# Side-chain replacements in a minibinder for a G5 domain-containing protein

The target is a G5 domain-containing protein from the Patescibacteria group.

Target sequence: MNGILIAPNEEFSLLEALGSVDGEHGYKQELVIKGDRTIPEYGGGLCQIGTTTFRAALRSGLPITQRRNHSYRVVYYEPAGMDATIYNPSPDMRFVNDTGYYILFTTRIEGDDLIFEFYGTKDGREVKIDPDPPAIYNVTSSGEPRYIETDELAPGVKKKVESSHKGADTYFKYTVTYPNGEVKEQDFYSHYVAWPEVWLIGRQPTTTPEVITDDNQNSPPL

Starting binder sequence: GKYEELKKLLSEKGYKKVLEDFEKLKKAFGNAKLEILQIEADEPNNVISLKLILYSPEEKKYYVAFVDIYKMKGTDEVIVHVEKSSNN

Predicted starting complex, target first:
């Protein structure tokens, strides 16, 4: 995805933007409009585009119309409560360009980094995120580890295949103050599920009754 | 068991869709055997979160997947989203 032009009053959909880049059609090409870089955003890998887009929209003071957090906390998405997941056709990451100007949304890869940039005209709005970072509450334990027996490991050998994740709720208020003095607020609540640690353990041998076979049918085996 | 628990959380149509998508997952992981390890319902958000383990006998490998089932408002349709999987 080389660049997408977002018209004034247009609702941007990340899934629609990504859908124009299916395996048969290549990347959407847009005329690059010269403007000030408003909010650079940096992330690793291509799997983080939802979170990166959400944070860029927040920092730009744009109205968020759809967002959903990941079901569990991951260190790479810290701070908790400011992540976003996408999956076609839902959930999506959506915002409205209410600036009255065109916004150019671009992505590029530099090494292992995925860089998202919004280019547009600043209109003097101010953004407040409170608390920043988001409040964390209702922390829940991941519980006891889960063990799965397998024949793929020597008896008694253990291998961890999934780390634990604590559960939590998060909250922040997103306040945008417009140049005309109008104030808009959005509340963002996120719920993260607790997940136990998962281990494989090599199956212990069991005692199998010994089968005695002879060529004489007078004495059946035990 | 876990399948009975999952069935109670979904409409008949939604449950059928989930089972169909589980068959697709099994095929994608080398005709894997699939077990549901954990089910967490988030009813206010219309999401059922699952932890799955899949064993591929062809590859002799286990995979752990985090799956969200999104219940679409006003319909019996569901979306099955695999958020993460691991290879071991």
């Amino acid at each position: 995805m080389n660049g997408i032009l977002i018209a004034p009053n247009e609702e941007f959909s990340l899934l629609e933007a990504l859908g124009s880049v299916d395996g048969e059609h290549g990347y959407k090409q847009e005329l690059v409009i010269k403007g000030d870089r408003t909010i650079p955003e940096y992330g690793g890998g291509l799997c983080q585009i939802g979170t990166t887009t959400f944070r860029a929209a927040l920092r730009s003071g744009l109205p968020i119309t759809q967002r959903r957090n990941h079901s569990y906390r991951v260190v790479y998405y810290e701070p908790a409560g400011m992540d976003a997941t996408i999956y076609n056709p839902s959930p999506d990451m959506r915002f409205v360009n209410d600036t009255g100007y065109y916004i150019l949304f671009t992505t590029r890869i530099e090494g292992d980094d995925l860089i998202f940039e919004f280019y547009g005209t600043k209109d003097g709005r101010e953004v407040k995120i409170d608390p920043d970072p988001p409040a964390i509450y209702n922390v829940t334990s991941s519980g006891e580890p889960r063990y799965i027996e397998t024949d793929e490991l020597a008896p008694g050998v253990k291998k961890k295949v999934e780390s634990s994740h604590k559960g939590a709720d998060t909250y922040f208020k997103y306040t945008v103050t417009y140049p005309n003095g109008e104030v808009k607020e959005q509340d963002f609540y996120s719920h993260y599920v607790a997940w136990p640690e998962v281990w494989l353990i090599g199956r212990q041998p069991t005692t199998t009754p010994e089968v005695i076979t002879d060529d004489n049918q007078n004495s059946p085996p035990l | 068991g876990k399948y009975e628990e999952l069935k109670k959380l979904l409409s008949e149509k939604g449950y059928k869709k989930v089972l169909e998508d589980f068959e697709k997952l099994k095929k994608a992981f080398g005709n894997a055997k699939l077990e549901i390890l954990q089910i967490e319902a988030d009813e206010p958000n219309n999401v059922i979160s699952l932890k799955l383990i899949l064993y591929s006998p062809e590859e002799k490998k286990y995979y752990v997947a985090f799956v969200d089932i999104y219940k679409m408002k006003g319909t019996d349709e569901v979306i099955v989203h695999v958020e993460k999987s691991s290879n071991n």

All structures here are computed rather than measured, so every effect on binding is a prediction.

(1) The first round makes the replacement E40K in the binder's first strand, where Glu40 rests against target Val193. Placed in the starting design, which is the initial reference, E40K seems strongly unfavorable to predicted binding. The variant has no reliable pose. Charge reversal may be responsible, although a contact with valine does not explain why.

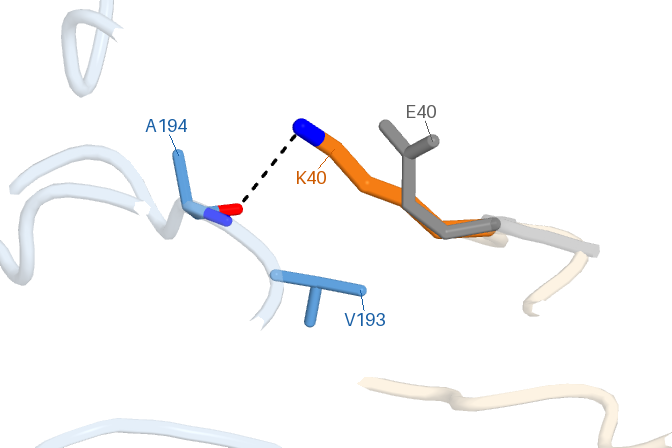
E40K beside target Val193 and Ala194, with the old side chain gray, the new one orange and target residues blue. Only one of the repeated predictions is pictured each time, with dashes for its possible hydrogen bonds; the text goes by what most predictions agree on, which may be fewer bonds.

(2) L37F alters the same strand, where binder Leu37 lies against target Val198. The predicted result is a large regression from the reference. Again no dependable pose emerges, perhaps because a rigid aromatic ring cannot fit where the smaller leucine does.

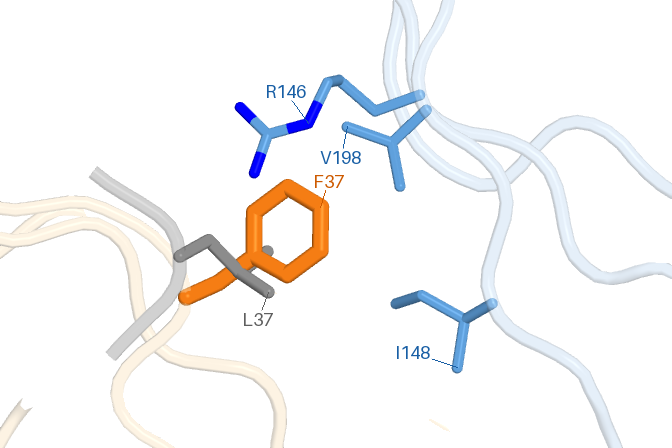
L37F with target Arg146, Ile148 and Val198.

(3) Binder Ser85, in the fourth strand, has no persistent contact with the target. With S85I, predicted affinity increases, and this variant becomes the reference. Ile85 only grazes target Val32, but the pose shifts and binder Ser86 gains a hydrogen bond to target Glu162. Isoleucine favors extended backbones and may help by steadying the end of the strand.

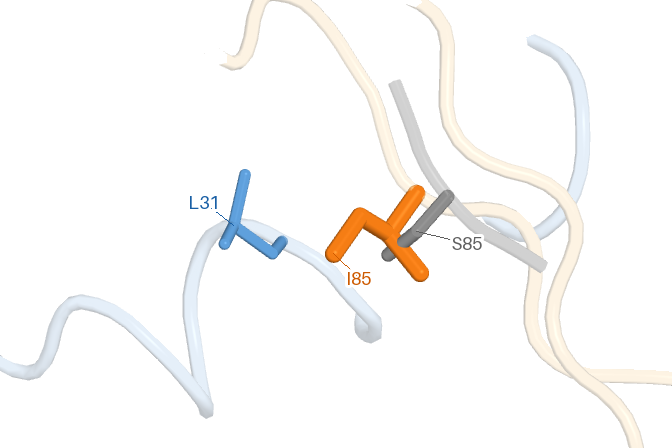
S85I near target Leu31.

(4) Binder His81, also in the fourth strand, sits against target Tyr87. If H81F goes ahead, the reference is expected to remain by far the better binder. Phe81 keeps the Tyr87 contact and reaches target Thr85, while binder Phe29 meets target Ile33. These added contacts do not explain the loss; the site may prefer histidine's smaller, polar ring.

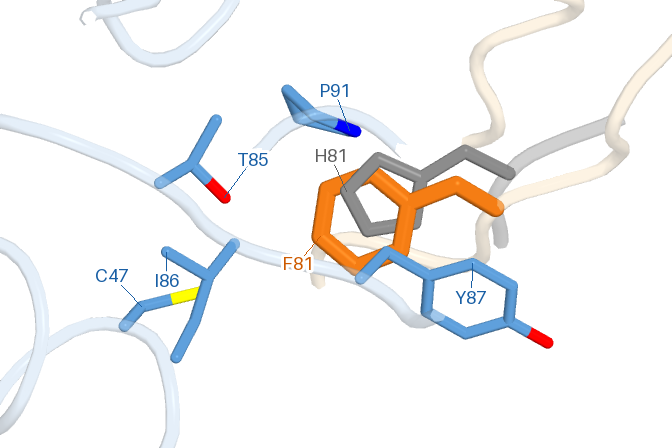
H81F with target Thr85, Ile86 and Tyr87.

(5) In the second strand, binder Ser49 hydrogen-bonds to target Ser71 and touches target Trp195. S49N appears inconsequential for predicted binding, and the reference stands. Asn49 gives up the hydrogen bond but touches target Val193 as well as Trp195, while binder Asp42 leaves target His191. The gains and losses may roughly cancel.

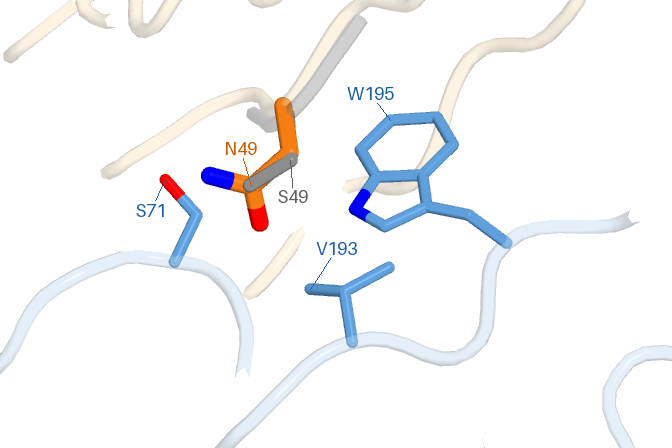
S49N with target Ser71, Val193 and Trp195.

(6) E40K is now made in the design carrying Ile85, where binder Glu40 still contacts target Val193. The prediction is a steep decline from the reference. Lys40 retains that contact, but binder Gln38 loses its hydrogen bond to the backbone of target Ala194, and binder Asp42 parts from target His191. Lysine seems to unsettle the neighboring stretch of strand, and it fares poorly in both backgrounds.

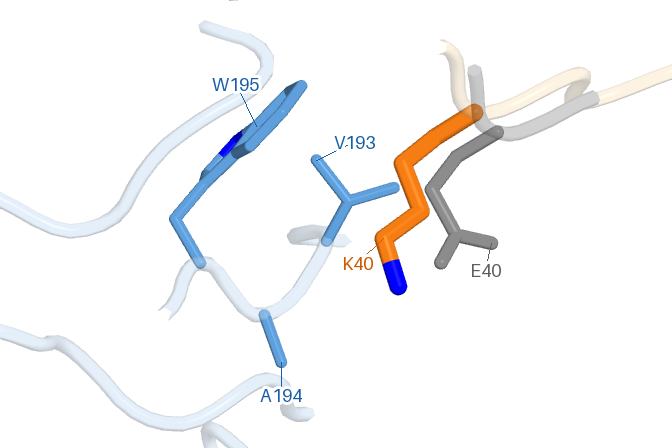
E40K with target Val193, Ala194 and Trp195.

(7) I85K replaces the binder isoleucine that brushes target Val32. In that event, modeled affinity falls sharply. No trustworthy pose is found, so the cause is uncertain, but a long, charged side chain may lack the steadying effect proposed for isoleucine.

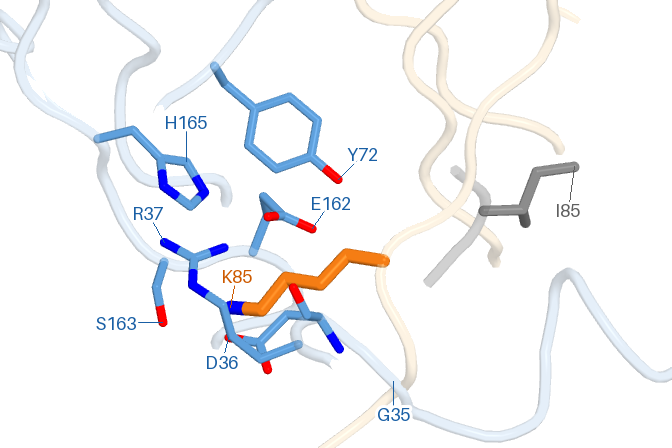
I85K, laid onto the earlier design's pose, with target Asp36, Arg37, Glu162 and His165.

(8) I85G removes that side chain, and its light touch on target Val32, altogether. The reference is predicted to outperform this variant by a wide margin. Gly85 makes no lasting contact, and the pose shifts. Binder Asp42 gains a salt bridge to target Arg68, but binder Lys84 loses one to target Glu162, and binder Ile79 leaves target Ser90. Glycine's flexibility probably loosens the strand, consistent with isoleucine surpassing serine, lysine and glycine here.

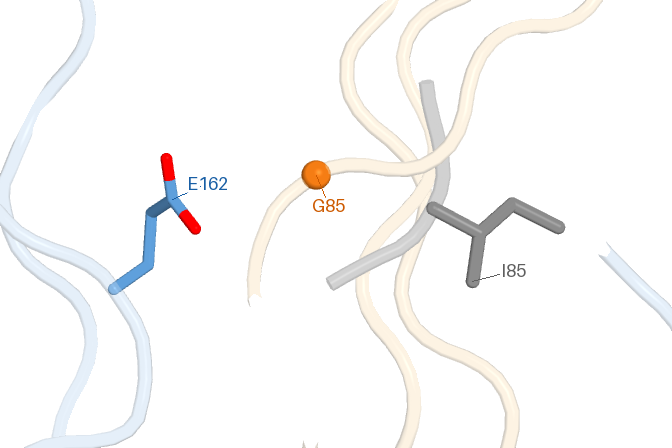
I85G near target Glu162, with the old binder laid onto the new pose.

(9) Binder Tyr55, in the second strand, lies against target Glu152 and hydrogen-bonds to it. Placed in the reference, Y55K seems unfavorable to computed binding. Lys55 forms no salt bridge with the glutamate and only skims target Ile148. An opposite charge apparently cannot substitute for a ring that holds a hydroxyl in position.

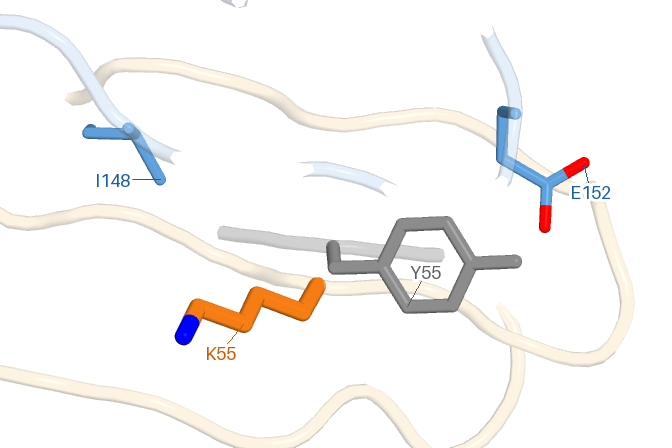
Y55K with target Ile148 and Glu152.

(10) S49L replaces the binder serine that hydrogen-bonds to target Ser71 and touches target Trp195. The modeled result is a step back from the reference. Leu49 contacts target Ser71, Val193 and Trp195 without the hydrogen bond. The pose shifts, separating binder Gln38 from the target's Ala194 backbone and binder Asp42 from target His191. Since asparagine is tolerated, the likely trouble is leucine's nonpolar bulk displacing the first strand.

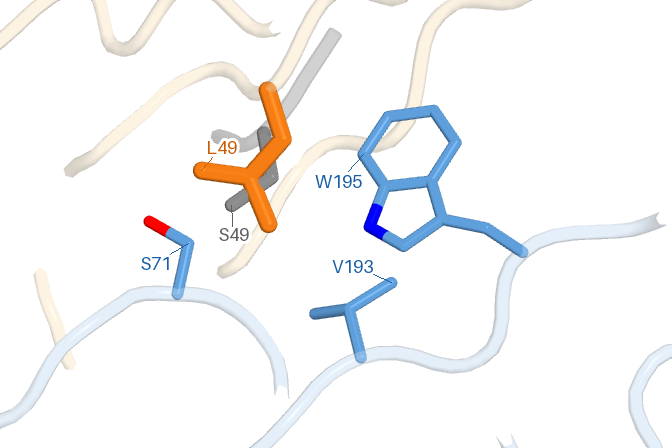
S49L with target Ser71, Val193 and Trp195.

(11) Binder Phe66, in the third strand, nestles among target Tyr72, Glu162, His165 and Trp195. With F66P, affinity is expected to decrease. Pro66 reaches only Tyr72, and the salt bridge from binder Lys84 to target Glu162 disappears. Proline both removes a broad aromatic surface and lacks the backbone NH used in strand pairing; either could contribute.

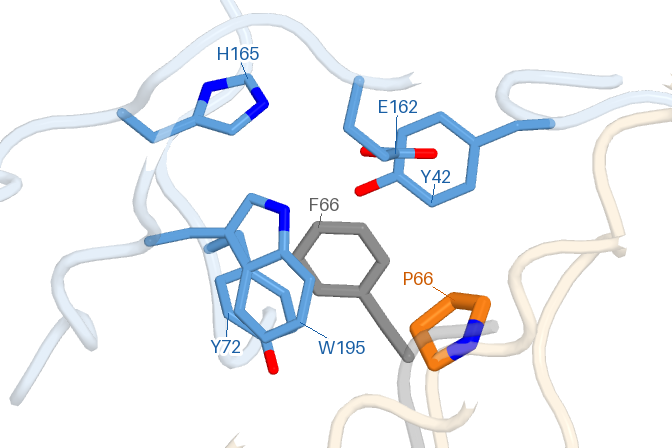
F66P with target Tyr72, Glu162, His165 and Trp195.

(12) Further along that strand, binder Tyr70 leans on target Arg68 and Pro91. If Y70L goes ahead, the reference remains the better binder in the prediction. Leu70 keeps both partners. Binder Val47 also meets target Arg68, binder Asp68 forms a salt bridge with it, and binder Glu83 touches target Ser71. The contacts alone do not account for the decline, though a flat ring may suit arginine and proline better than a branched chain does.

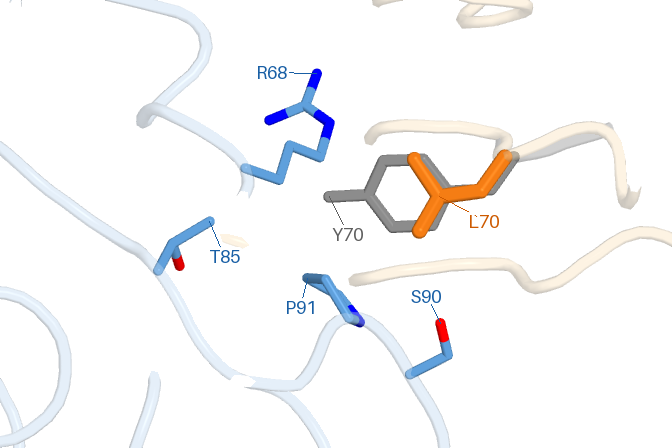
Y70L with target Arg68, Ser90 and Pro91.

(13) Y63V changes a third-strand binder residue that has no stable target contact. It seems to be unfavorable to predicted binding. Val63 makes no such contact either, so the interface offers no explanation. The larger tyrosine may support the binder's own fold.

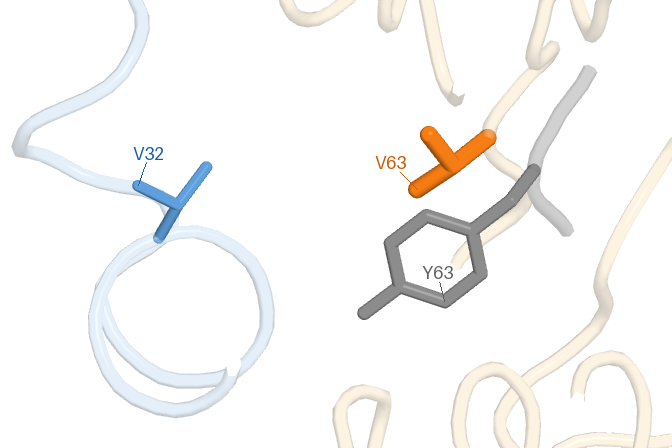
Y63V near target Val32.

(14) Binder Lys60, at the start of the third strand, rests against target Glu152. For K60R, the prediction is essentially no change, and the reference is retained. Arg60 keeps the contact and adds a salt bridge to Glu152. The cost of shedding water from the charged groups may offset their attraction.

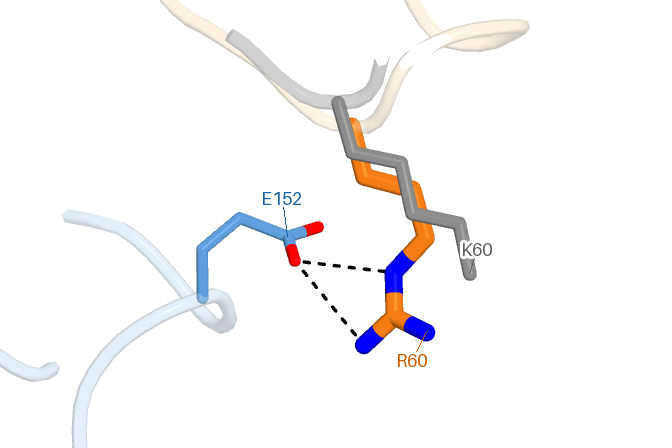
K60R with target Glu152.

(15) In the second strand, binder Lys51 touches target Trp195 and Val198 and hydrogen-bonds to the backbone of target Pro196. With K51L, affinity is predicted to rise, and the variant becomes the reference. Leu51 lies against Trp195 and Pro196, while binder Phe29 meets target Arg37. This largely nonpolar patch probably accommodates leucine more readily than a charge, even at the price of a hydrogen bond.

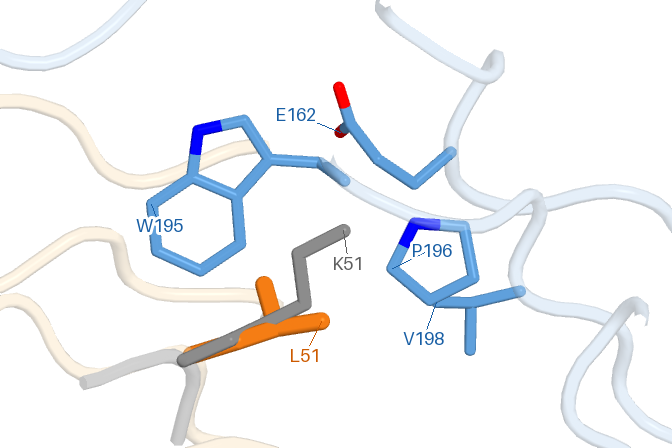
K51L with target Trp195, Pro196 and Val198.

(16) Binder Met72, in a loop, touches target Ser90. If M72H goes ahead, the reference is expected to be outperformed, so this replacement is carried forward too. His72 has no persistent target contact. However, binder Ser49 now meets target Tyr72, and binder Leu50 forms a backbone hydrogen bond with it. Binder Phe29 leaves target Arg37, and binder Gln38 no longer lies against target Trp195. The benefit appears indirect, perhaps a small reseating of the binder's sheet.

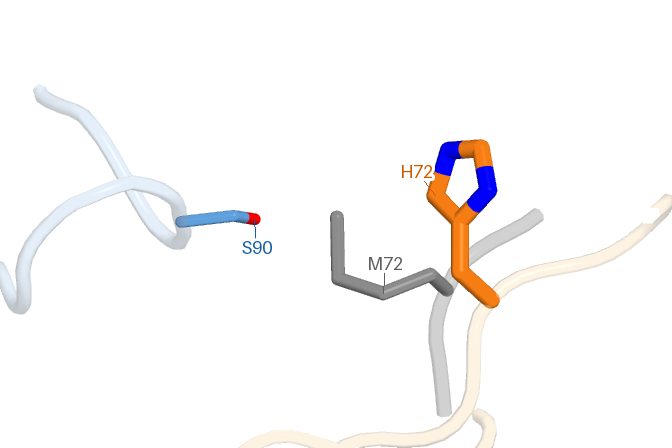
M72H near target Ser90.

(17) Y70T replaces the binder tyrosine adjoining target Arg68 and Pro91. In the new reference, it appears detrimental to modeled binding. Thr70 holds no steady contact, and binder Ser49 and Leu50 lose their links to target Tyr72. Binder Gln38 gains a hydrogen bond to target Arg146, and binder Ser49 and Leu51 settle against target Trp195, apparently without compensating. Together with Y70L, this suggests that the site favors a large aromatic side chain.

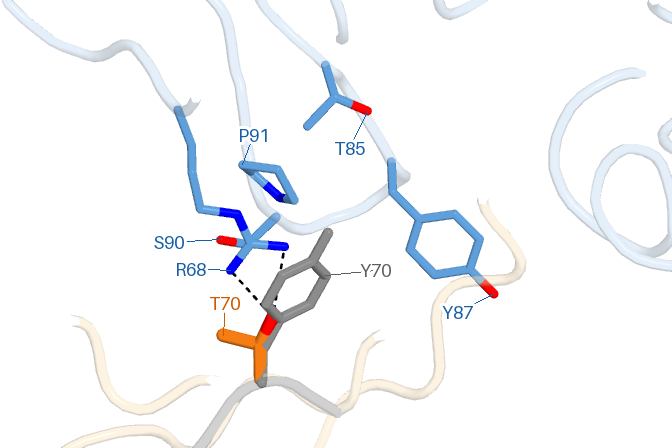
Y70T with target Arg68, Tyr87 and Pro91.

(18) F29Y adds a hydroxyl to a binder loop residue that has no lasting target contact in the reference. Predicted binding is about level, and the replacement is not kept. Tyr29 likewise stays clear of the target. Binder Gln38 hydrogen-bonds to target Arg146, and both it and binder Ser49 touch target Trp195. Meanwhile, Ser49 loses target Ser71 and Tyr72, and binder Leu50 loses its backbone bond to Tyr72. These alternative arrangements may be of similar worth.

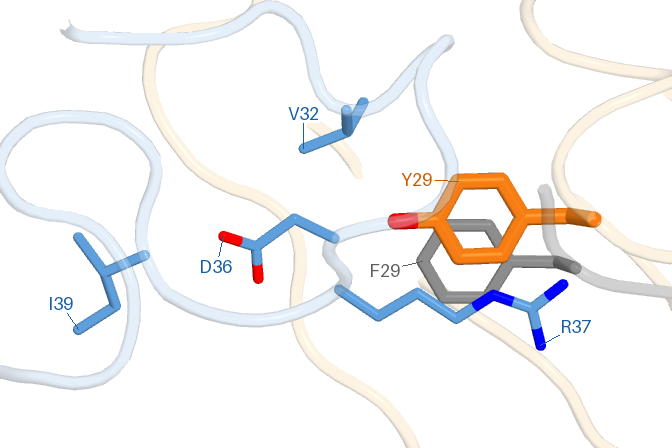
F29Y with target Val32, Asp36, Arg37 and Ile39.

The best design overall is S85I/K51L/M72H. It is predicted to bind far better than the starting design, and its interface is modeled with confidence.

Final binder sequence: GKYEELKKLLSEKGYKKVLEDFEKLKKAFGNAKLEILQIEADEPNNVISLLLILYSPEEKKYYVAFVDIYKHKGTDEVIVHVEKISNN

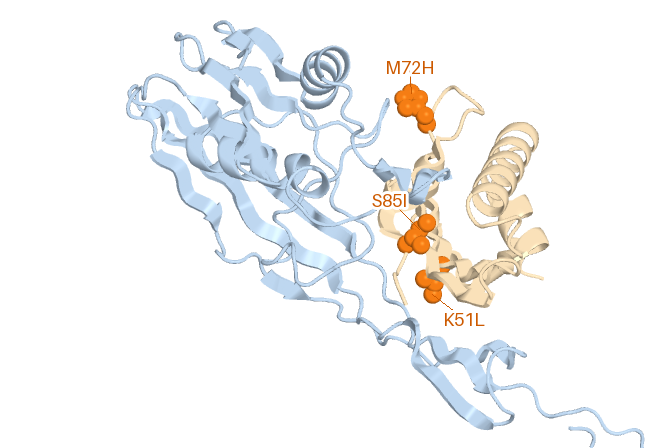
The whole final complex, with the target pale blue, the binder pale orange and side chains that differ from the start shown as orange spheres.

For this target, the predictions favor a binder sheet that presents well-fitted aromatic and aliphatic side chains. The preferred aromatic residues are binder Phe66 against target Tyr72, Glu162 and Trp195, binder Tyr70 against target Arg68 and Pro91, and binder Tyr55 hydrogen-bonded to target Glu152. Leucine suits binder position 37, beside target Val198, and position 51, beside target Pro196. Backbone hydrogen bonds from binder Leu37, Leu50 and Val80 to target Arg146, Tyr72 and Tyr87, respectively, accompany this packing.

Among the binder's polar positions, the models favor glutamate at 40 near target Val193, histidine at 81 against target Tyr87, and a small polar residue at 49 near target Ser71. Lysine and arginine serve about equally at 60. Binder Ile85, His72 and Tyr63 are preferred despite little or no direct contact. The changes to avoid are lysine at 40, 55 or 85, glycine at 85, proline at 66, phenylalanine at 37 or 81, leucine at 49, and smaller nonaromatic residues at 63 or 70. An added contact or salt bridge does not by itself improve predicted binding.